The target is a bacterial VapC family toxin from a type II toxin-antitoxin system.

Target sequence: MNILLDTHIILWSAAEEERISKRAIIEIESPANTLWYSPVSVWEILVLAEKGRIQIGPLHEKAVREMFKKLPLKEAALNTEVAVQSRLIDLPHQDPADRFLAATAVVYGFTMLTADKRILEARSFSTMPAVD

Starting nanobody, numbered sequentially along the chain: QVQLQESGGGLVQAGGSLRLSCKASGITVKKFVMTWYRQAPGKERELVALILAFGVTQTVDSVKGRFTISRDNVQNTVYLEMNNLKPEDTAVYYCNAQSMFGPENYWGQGTQVTVSS

A model of the two together, with the target as the first chain:
């Protein structure tokens, strides 16, 4: 299956795998699955680092580029259809990053791996829990 | 409970090499941003090199190509391999561990490196 990792799952996969459930780790490591990321997650990680919410050293761009180079993730490109869907998708919150990620999952037909209970309770697209 | 123990400092002639070690207890070095800092007499403490939790390294320009940071997760130890040492590298070298996501920030006691001409 095609799995889109949300931003925190990307960070946990890189640095704190124990936060991810054993079931989710089996899916992440399965050769039958393809793992995807959105450029929105790249942007989110840079914002978090600039605000001091995560610690990745003083060279933020270099750290982020090298992190994605080390992870076995394919880029799910942003396009017009994702942008349109980000405004139409039925989500309870208006966080632009969450809406773009969910829209990416809808447009590409991916399953979104997340720990966010509000996203997991959405009925408009396919999701998978990252935590027990 | 958390302890960072630096070792491997000493007196060395210019052009020489040293390997610093930072052995950790109470934390797992793989989960932290591990950084070497140095402080020369009368100067501010400065970042030298770091290794991120996901293994990416950053090194300041003044030591790039001469110093290499590395990590041994089995020994729970971080190293600083210092080659082609110069008198301006003379300082106390400190190990630092900083959590990527949390507020944890730990310091070692430091090890003296003295480079004679």
């Amino acid at each position: 299956m095609n799995i889109l990792l949300d931003t925190h799952i990307i960070l946990w996969s890189a640095a704190e795998e124990e936060r991810i459930s054993k079931r989710a780790i089996i899916e992440i490591e399965s050769p039958a699955n393809t793992l995807w990321y959105s450029p929105v997650s790249v942007w989110e990680i840079l914002v978090l680092a600039e605000k001091g919410r995560i610690q990745i050293g003083p060279l933020h761009e270099k750290a982020v580029r090298e992190m994605f180079k080390k992870l076995p993730l394919k880029e799910a490109a942003l396009n017009t259809e994702v942008a349109v869907q980000s405004r139409l998708i039925d989500l309870p919150h208006q966080d632009p990053a969450d809406r773009f990620l969910a829209a990416t999952a809808v447009v590409y037909g991916f399953t979104m791996l997340t720990a966010d209970k509000r996203i997991l309770e959405a009925r408009s697209f396919s999701t998978m829990p990252a935590v027990d | 409970q958390v302890q960072l123990q630096e070792s491997g400092g000493g007196l060395v002639q210019a052009g020489g090499s040293l390997r610093l070690s930072c052995k950790a207890s109470g934390i797992t070095v793989k989960k932290f941003v591990m950084t070497w800092y140095r402080q020369a007499p009368g100067k501010e403490r400065e970042l030298v090199a770091l290794i991120l939790a996901f293994g990416v390294t950053q090194t300041v320009d003044s030591v790039k190509g001469r110093f290499t940071i590395s990590r041994d997760n089995v020994q729970n130890t971080v190293y600083l391999e210092m080659n082609n040492l110069k008198p301006e590298d003379t300082a106390v070298y400190y190990c630092n561990a900083q959590s990527m996501f949390g507020p944890e920030n730990y310091w070692g006691q430091g090890t003296q490196v003295t480079v004679s001409s």

The structures and binding effects described here may be plausible, but all are computed and none is measured.

## Round 1: V33I+S99I

The starting nanobody is the parent sequence, meaning the best design so far. Its Val33 (CDR1) rests against target Gln55, which Ser99 (CDR3) only grazes. V33I+S99I, within the binding region, is predicted to disfavor binding and is dropped.

Ile33 adds contact with target Ile56, and Ile99 remains peripheral, while binder Gln58 loses its hydrogen bond to the Ile56 backbone. The added bulk may shift the fit, but neither substitution can be blamed individually.

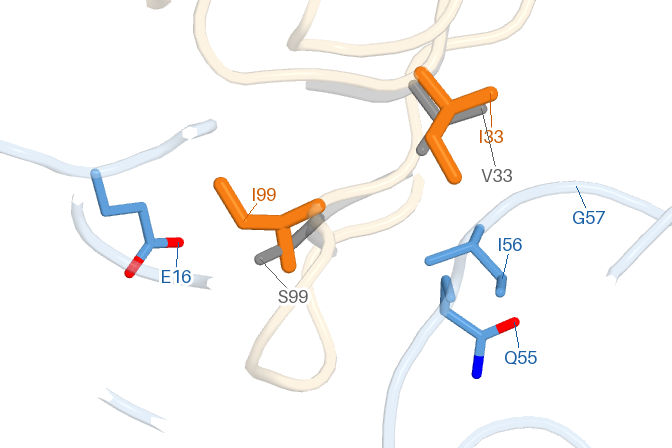
V33I+S99I beside target Glu16, Gln55 and Ile56, with old side chains in gray, new ones in orange and target residues in blue. Dashes in these pictures mark polar contacts in a single prediction; the text goes by what most predictions agree on, which may be fewer bonds.

## Round 2: K31F+Q58A

Binder Lys31 (CDR1) forms a salt bridge with target Glu18, and Gln58 (CDR2) hydrogen-bonds to the backbone of target Ile56 and Leu59. Our model suggests that K31F+Q58A severely hinders recognition of the target, so the parent sequence stays.

No reliable binding pose emerges. Phenylalanine has no charge and alanine has no amide, so the pair presumably removes polar anchors from separate parts of the interface.

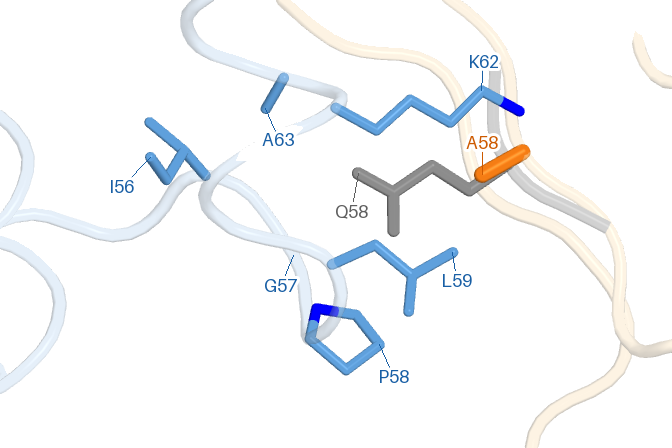
Q58A laid onto the parent's pose, near target Ile56, Leu59 and Lys62.

## Round 3: Q58G+F101L

Binder Gln58 grips the target's loop at Ile56 and Leu59, while Phe101 (CDR3) nestles among target Leu11, Trp12, Glu16 and Ile54. The Q58G+F101L pair sharply reduces predicted affinity and is discarded.

The model cannot place this variant with confidence. Glycine cannot replace the amide's hydrogen bonds, and leucine may fill the aromatic ring's site poorly, although their separate costs are unknown.

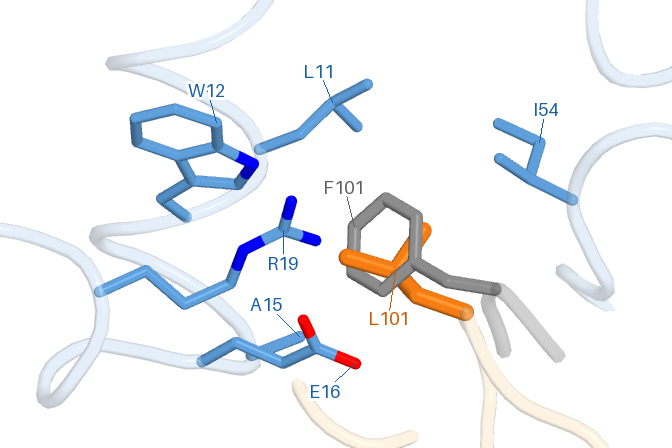
F101L among target Leu11, Trp12, Glu16 and Ile54.

## Round 4: V33L+T57V

Binder Val33 contacts target Gln55, and Thr57 (CDR2) lightly brushes target Lys62. With V33L+T57V, the nanobody is expected to bind about as tightly as the parent sequence, which is retained.

Leu33 only skims target Gln55 and Gly57, and Val57 has no lasting contact. Binder Ala53 leaves target Ala15, and the Gln58 bond to target Ile56 disappears again. That bond therefore seems dispensable, and its loss is a weak explanation for round 1.

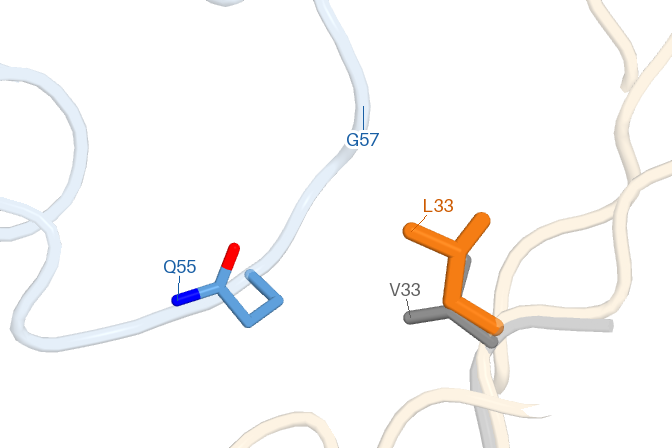
V33L beside target Gln55 and Gly57.

## Round 5: V33N+F54V

Here the substitutions are V33N+F54V, at the binder valine touching target Gln55 and the CDR2 phenylalanine lying against target Met67. Predicted affinity is roughly maintained, and the parent sequence is unchanged.

Asn33 hydrogen-bonds to the backbone of target Gln55, and Val54 contacts target Ala14 and Met67. Binder Leu52 loses target Ala63, and Gln58 loses its bond to target Ile56. Gains may offset losses, and an aromatic ring at binder position 54 appears optional in this combination.

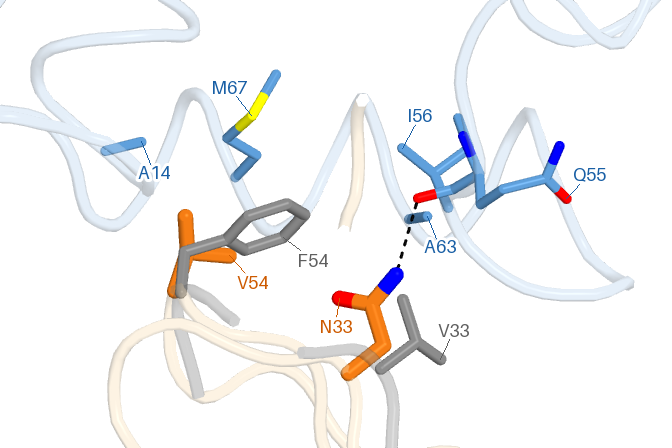
V33N+F54V with target Ala14, Gln55 and Met67.

## Round 6: Q58A

Binder Gln58, which hydrogen-bonds to target Ile56 and Leu59 and packs against Leu59, is now replaced on its own. Q58A is predicted to strongly disfavor binding and is not kept.

Ala58 contacts target Lys62 instead. Its neighbors rearrange: binder Val33 moves from target Gln55 to Ile56, and framework Leu47 picks up target Leu59. The glutamine probably holds the target loop in register, and its removal could be enough to explain the direction of rounds 2 and 3.

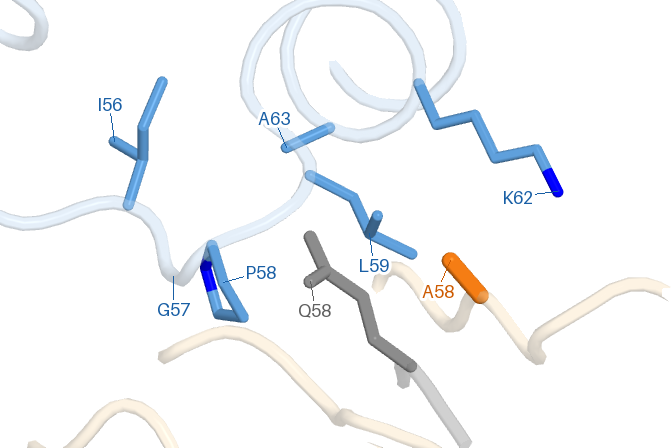
Q58A near target Ile56, Leu59 and Lys62.

## Round 7: G55L

Binder Gly55, in CDR2, makes no persistent contact with the target. Our model suggests that G55L greatly hinders recognition, and the glycine stays.

The variant has no dependable pose, and direct contacts do not explain why. Glycine can adopt backbone angles that are costly for other residues, so it may permit the turn that positions the rest of CDR2.

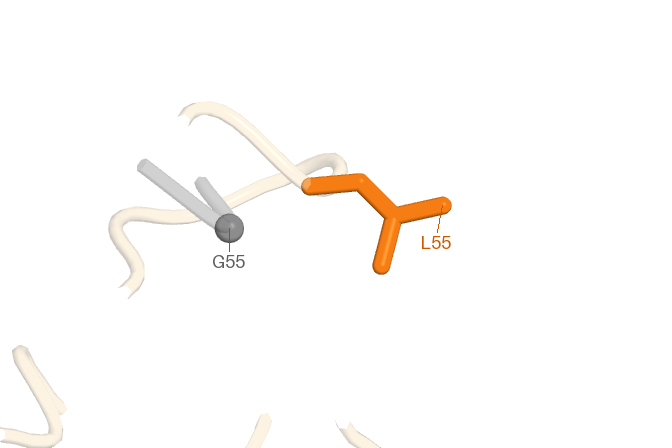
G55L, with no target residue close enough to be drawn.

## Round 8: F101K

The ring of binder Phe101 lies against target Leu11, Trp12, Glu16 and Ile54, a largely hydrophobic patch. The F101K substitution reduces predicted affinity and is set aside.

Of those partners, Lys101 keeps only Ile54, and its positive charge comes close to target Arg19. Lost packing and charge repulsion probably both contribute. An acidic residue nearby, here target Glu16, does not by itself make a site suitable for lysine.

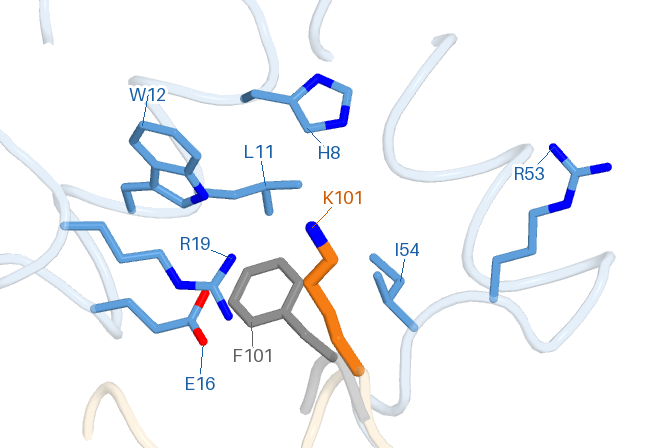
F101K among target Leu11, Trp12, Glu16, Arg19 and Ile54.

## Round 9: K31H+L52Y

Binder Lys31 pairs with target Glu18, and Leu52 (CDR2) sits against target Ile56 and Ala63. With K31H+L52Y, the nanobody is expected to bind far more loosely, so neither substitution is carried forward.

His31, shorter and usually uncharged, loses the salt bridge. Tyr52 keeps the leucine's partners and adds target Gly57, but binder Gln58 no longer hydrogen-bonds to either Ile56 or Leu59. The missing charge, a tyrosine that displaces the target loop, or both could be responsible.

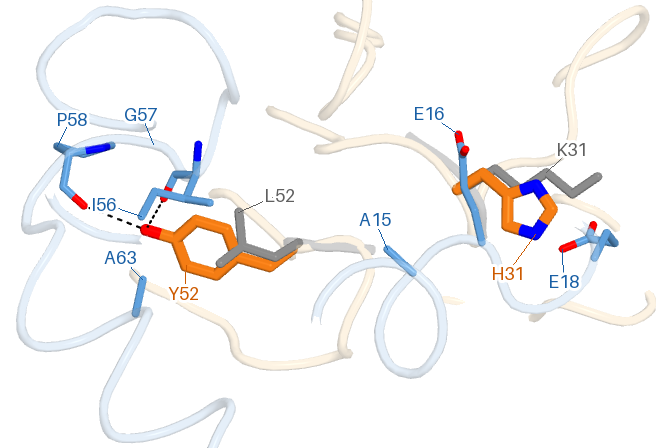
K31H+L52Y with target Glu18, Ile56, Gly57 and Ala63.

## Round 10: L50I+G55A

Next comes L50I+G55A in CDR2, where Leu50 grazes target Gly57 and Pro58, and Gly55 has no regular partner. Predicted affinity worsens, and the parent sequence stands.

Ile50 now packs against target Pro58, Ala55 finds no partner, and binder Gln58 loses its bond to target Ile56. Given round 7, strain from replacing the glycine is a reasonable suspect, although L50I is not tested separately.

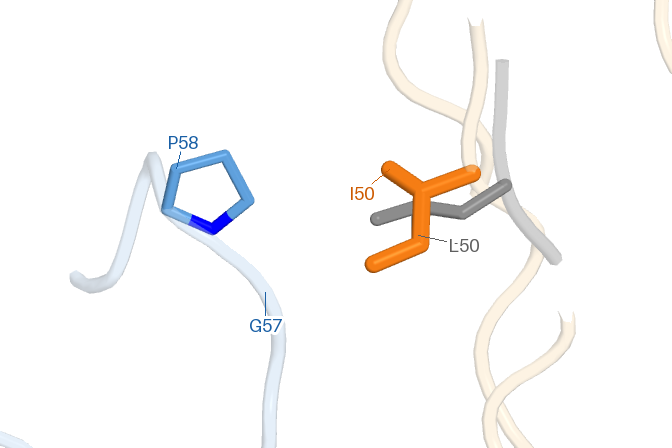
L50I beside target Gly57 and Pro58.

## Round 11: L52V+A53F

Binder Leu52 touches target Ile56 and Ala63, and its neighbor Ala53 meets Ala15 on a target helix. L52V+A53F is predicted to heavily disfavor binding and is dropped.

No trustworthy pose is found. Where alanine meets alanine, the backbones lie close together and may leave no room for a phenyl ring. The shorter valine might also fail to reach the leucine's partners.

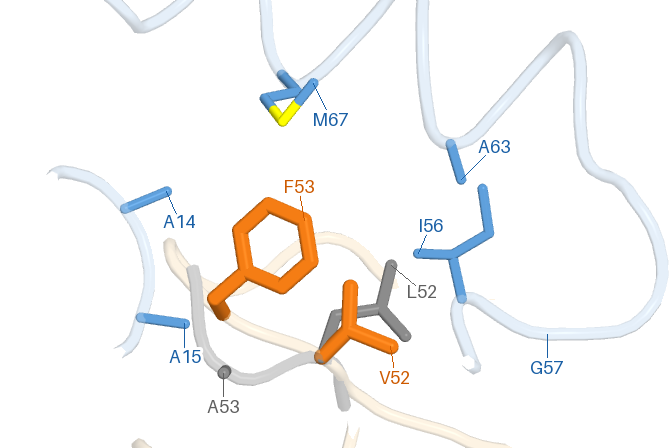
L52V+A53F near target Ala15, Ile56 and Ala63.

## Round 12: L52F

Binder Leu52, packed against target Ile56 and Ala63, is the only residue changed. Our model suggests that L52F has little effect on recognition, and the parent sequence keeps its leucine.

Phe52 holds the same partners. Binder Ala53 slides from target Ala15 to Ala14, Phe54 gains target Ser13 and Leu71, and Gln58 gives up its bond to target Ile56. A ring evidently can be accommodated, so the loss in round 9 more likely involves the tyrosine hydroxyl or K31H.

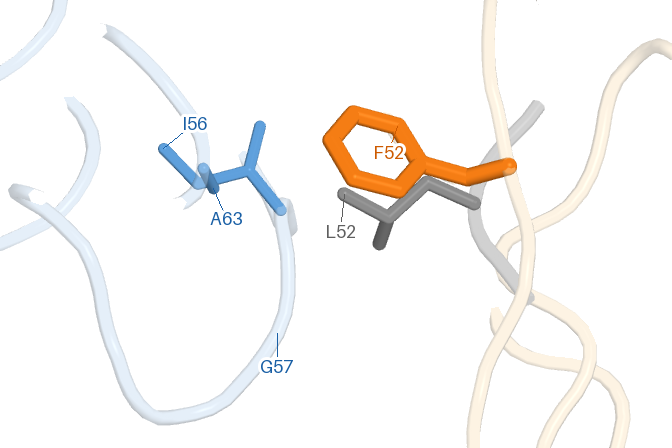
L52F beside target Ile56, Gly57 and Ala63.

## Round 13: G55K

Binder Gly55, which has no stable target contact, now becomes lysine. The G55K substitution greatly reduces predicted affinity and is discarded.

Lys55 also stays clear of the target, while binder Gln58 gains target Lys62 and loses its bond to Ile56. Small, hydrophobic and charged replacements for this glycine have all appeared in poorer designs, which points to CDR2 backbone shape as the likely cause.

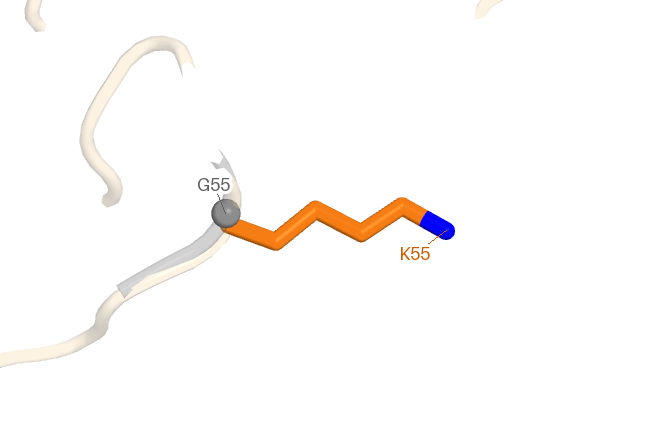
G55K, with no target residue near enough to be shown.

## Round 14: F54S+Q58R

Binder Phe54 covers target Met67, and Gln58 bonds to the backbone of target Ile56 and Leu59. With F54S+Q58R, the nanobody is expected to bind much more loosely, and the parent sequence remains.

The binding pose is uncertain. Serine offers little hydrophobic surface. Arginine can donate hydrogen bonds, but it is longer than glutamine, cannot accept them, and may bring positive charge near target Lys62. Either substitution could account for the result.

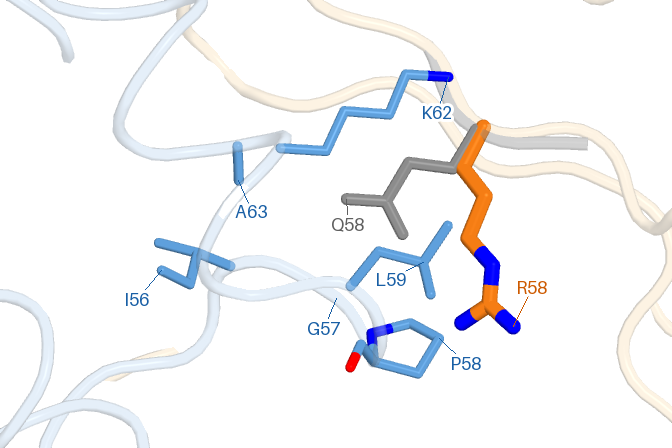
Q58R laid onto the parent's pose, near target Ile56, Leu59 and Lys62.

## Round 15: M100T

M100T alters a CDR3 residue whose backbone hydrogen-bonds to the backbone of target Gln55. Predicted affinity improves, and this variant becomes the parent sequence.

Thr100 preserves the bond, and neighboring Phe101 gains contact with target Ala15. Threonine is branched at its beta carbon and favors an extended backbone, so it may steady this stretch of CDR3 and help seat the ring.

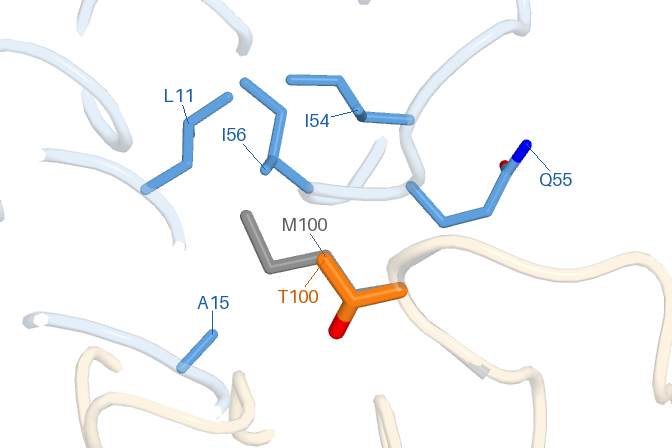
M100T near target Ala15, Ile54, Gln55 and Ile56.

## Round 16: V56S+Q98N

In the parent sequence, now carrying M100T, Val56 (CDR2) lies against target Glu66 and Lys70, and Gln98 (CDR3) touches target Gln55. V56S+Q98N is predicted to favor binding, and both substitutions are kept.

Ser56 hydrogen-bonds to target Glu66, whereas Asn98 only brushes Gln55. Binder Phe54, Gln58 and Thr100 gain contact with target Lys70, Gly57 and Ala15, respectively. A hydroxyl plausibly suits this charged helix face better than valine does, but the credit belongs to the pair.

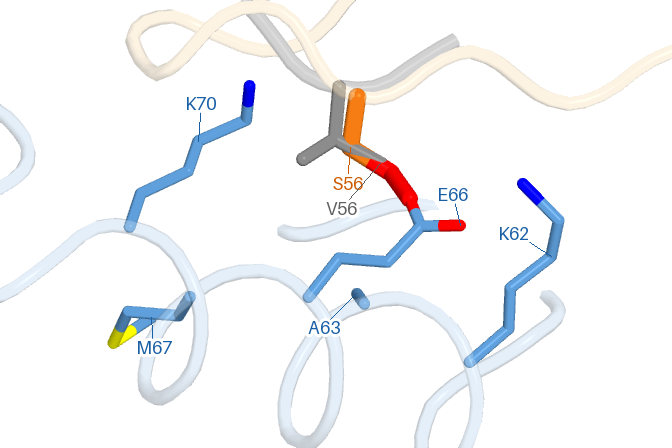
V56S beside target Glu66 and Lys70.

## The final design and the target's preferences

The best design overall carries V56S+Q98N+M100T. It is predicted to bind better than the starting nanobody, with a confidently modelled interface.

Final sequence: QVQLQESGGGLVQAGGSLRLSCKASGITVKKFVMTWYRQAPGKERELVALILAFGSTQTVDSVKGRFTISRDNVQNTVYLEMNNLKPEDTAVYYCNANSTFGPENYWGQGTQVTVSS

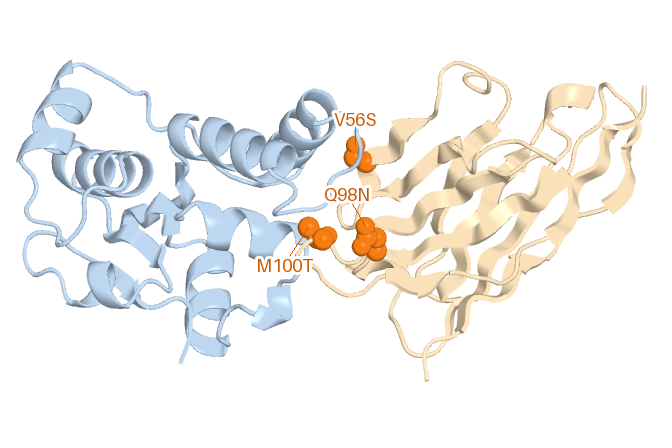
The final complex, with the target in pale blue, the binder in pale orange and side chains that differ from the start as orange spheres.

The predictions favor a binder that holds the backbone of the target loop running from Gln55 to Leu59, using glutamine at binder position 58 and the main chain at position 100, where threonine outperforms methionine. They also favor phenylalanine at 101 against the patch around target Leu11, Trp12 and Ile54, and glycine at 55, probably to shape CDR2.

Leucine or phenylalanine serves at binder position 52, and position 33 shows some tolerance. Evidence from paired substitutions more tentatively supports lysine at 31 opposite target Glu18, a small residue at 53, a hydrophobic one at 54 against target Met67, and serine at 56 facing target Glu66, together with asparagine at 98.

The changes to avoid, by these predictions, are replacing binder Gln58 or Gly55, putting a positive charge at position 101 near target Arg19, and probably crowding position 53.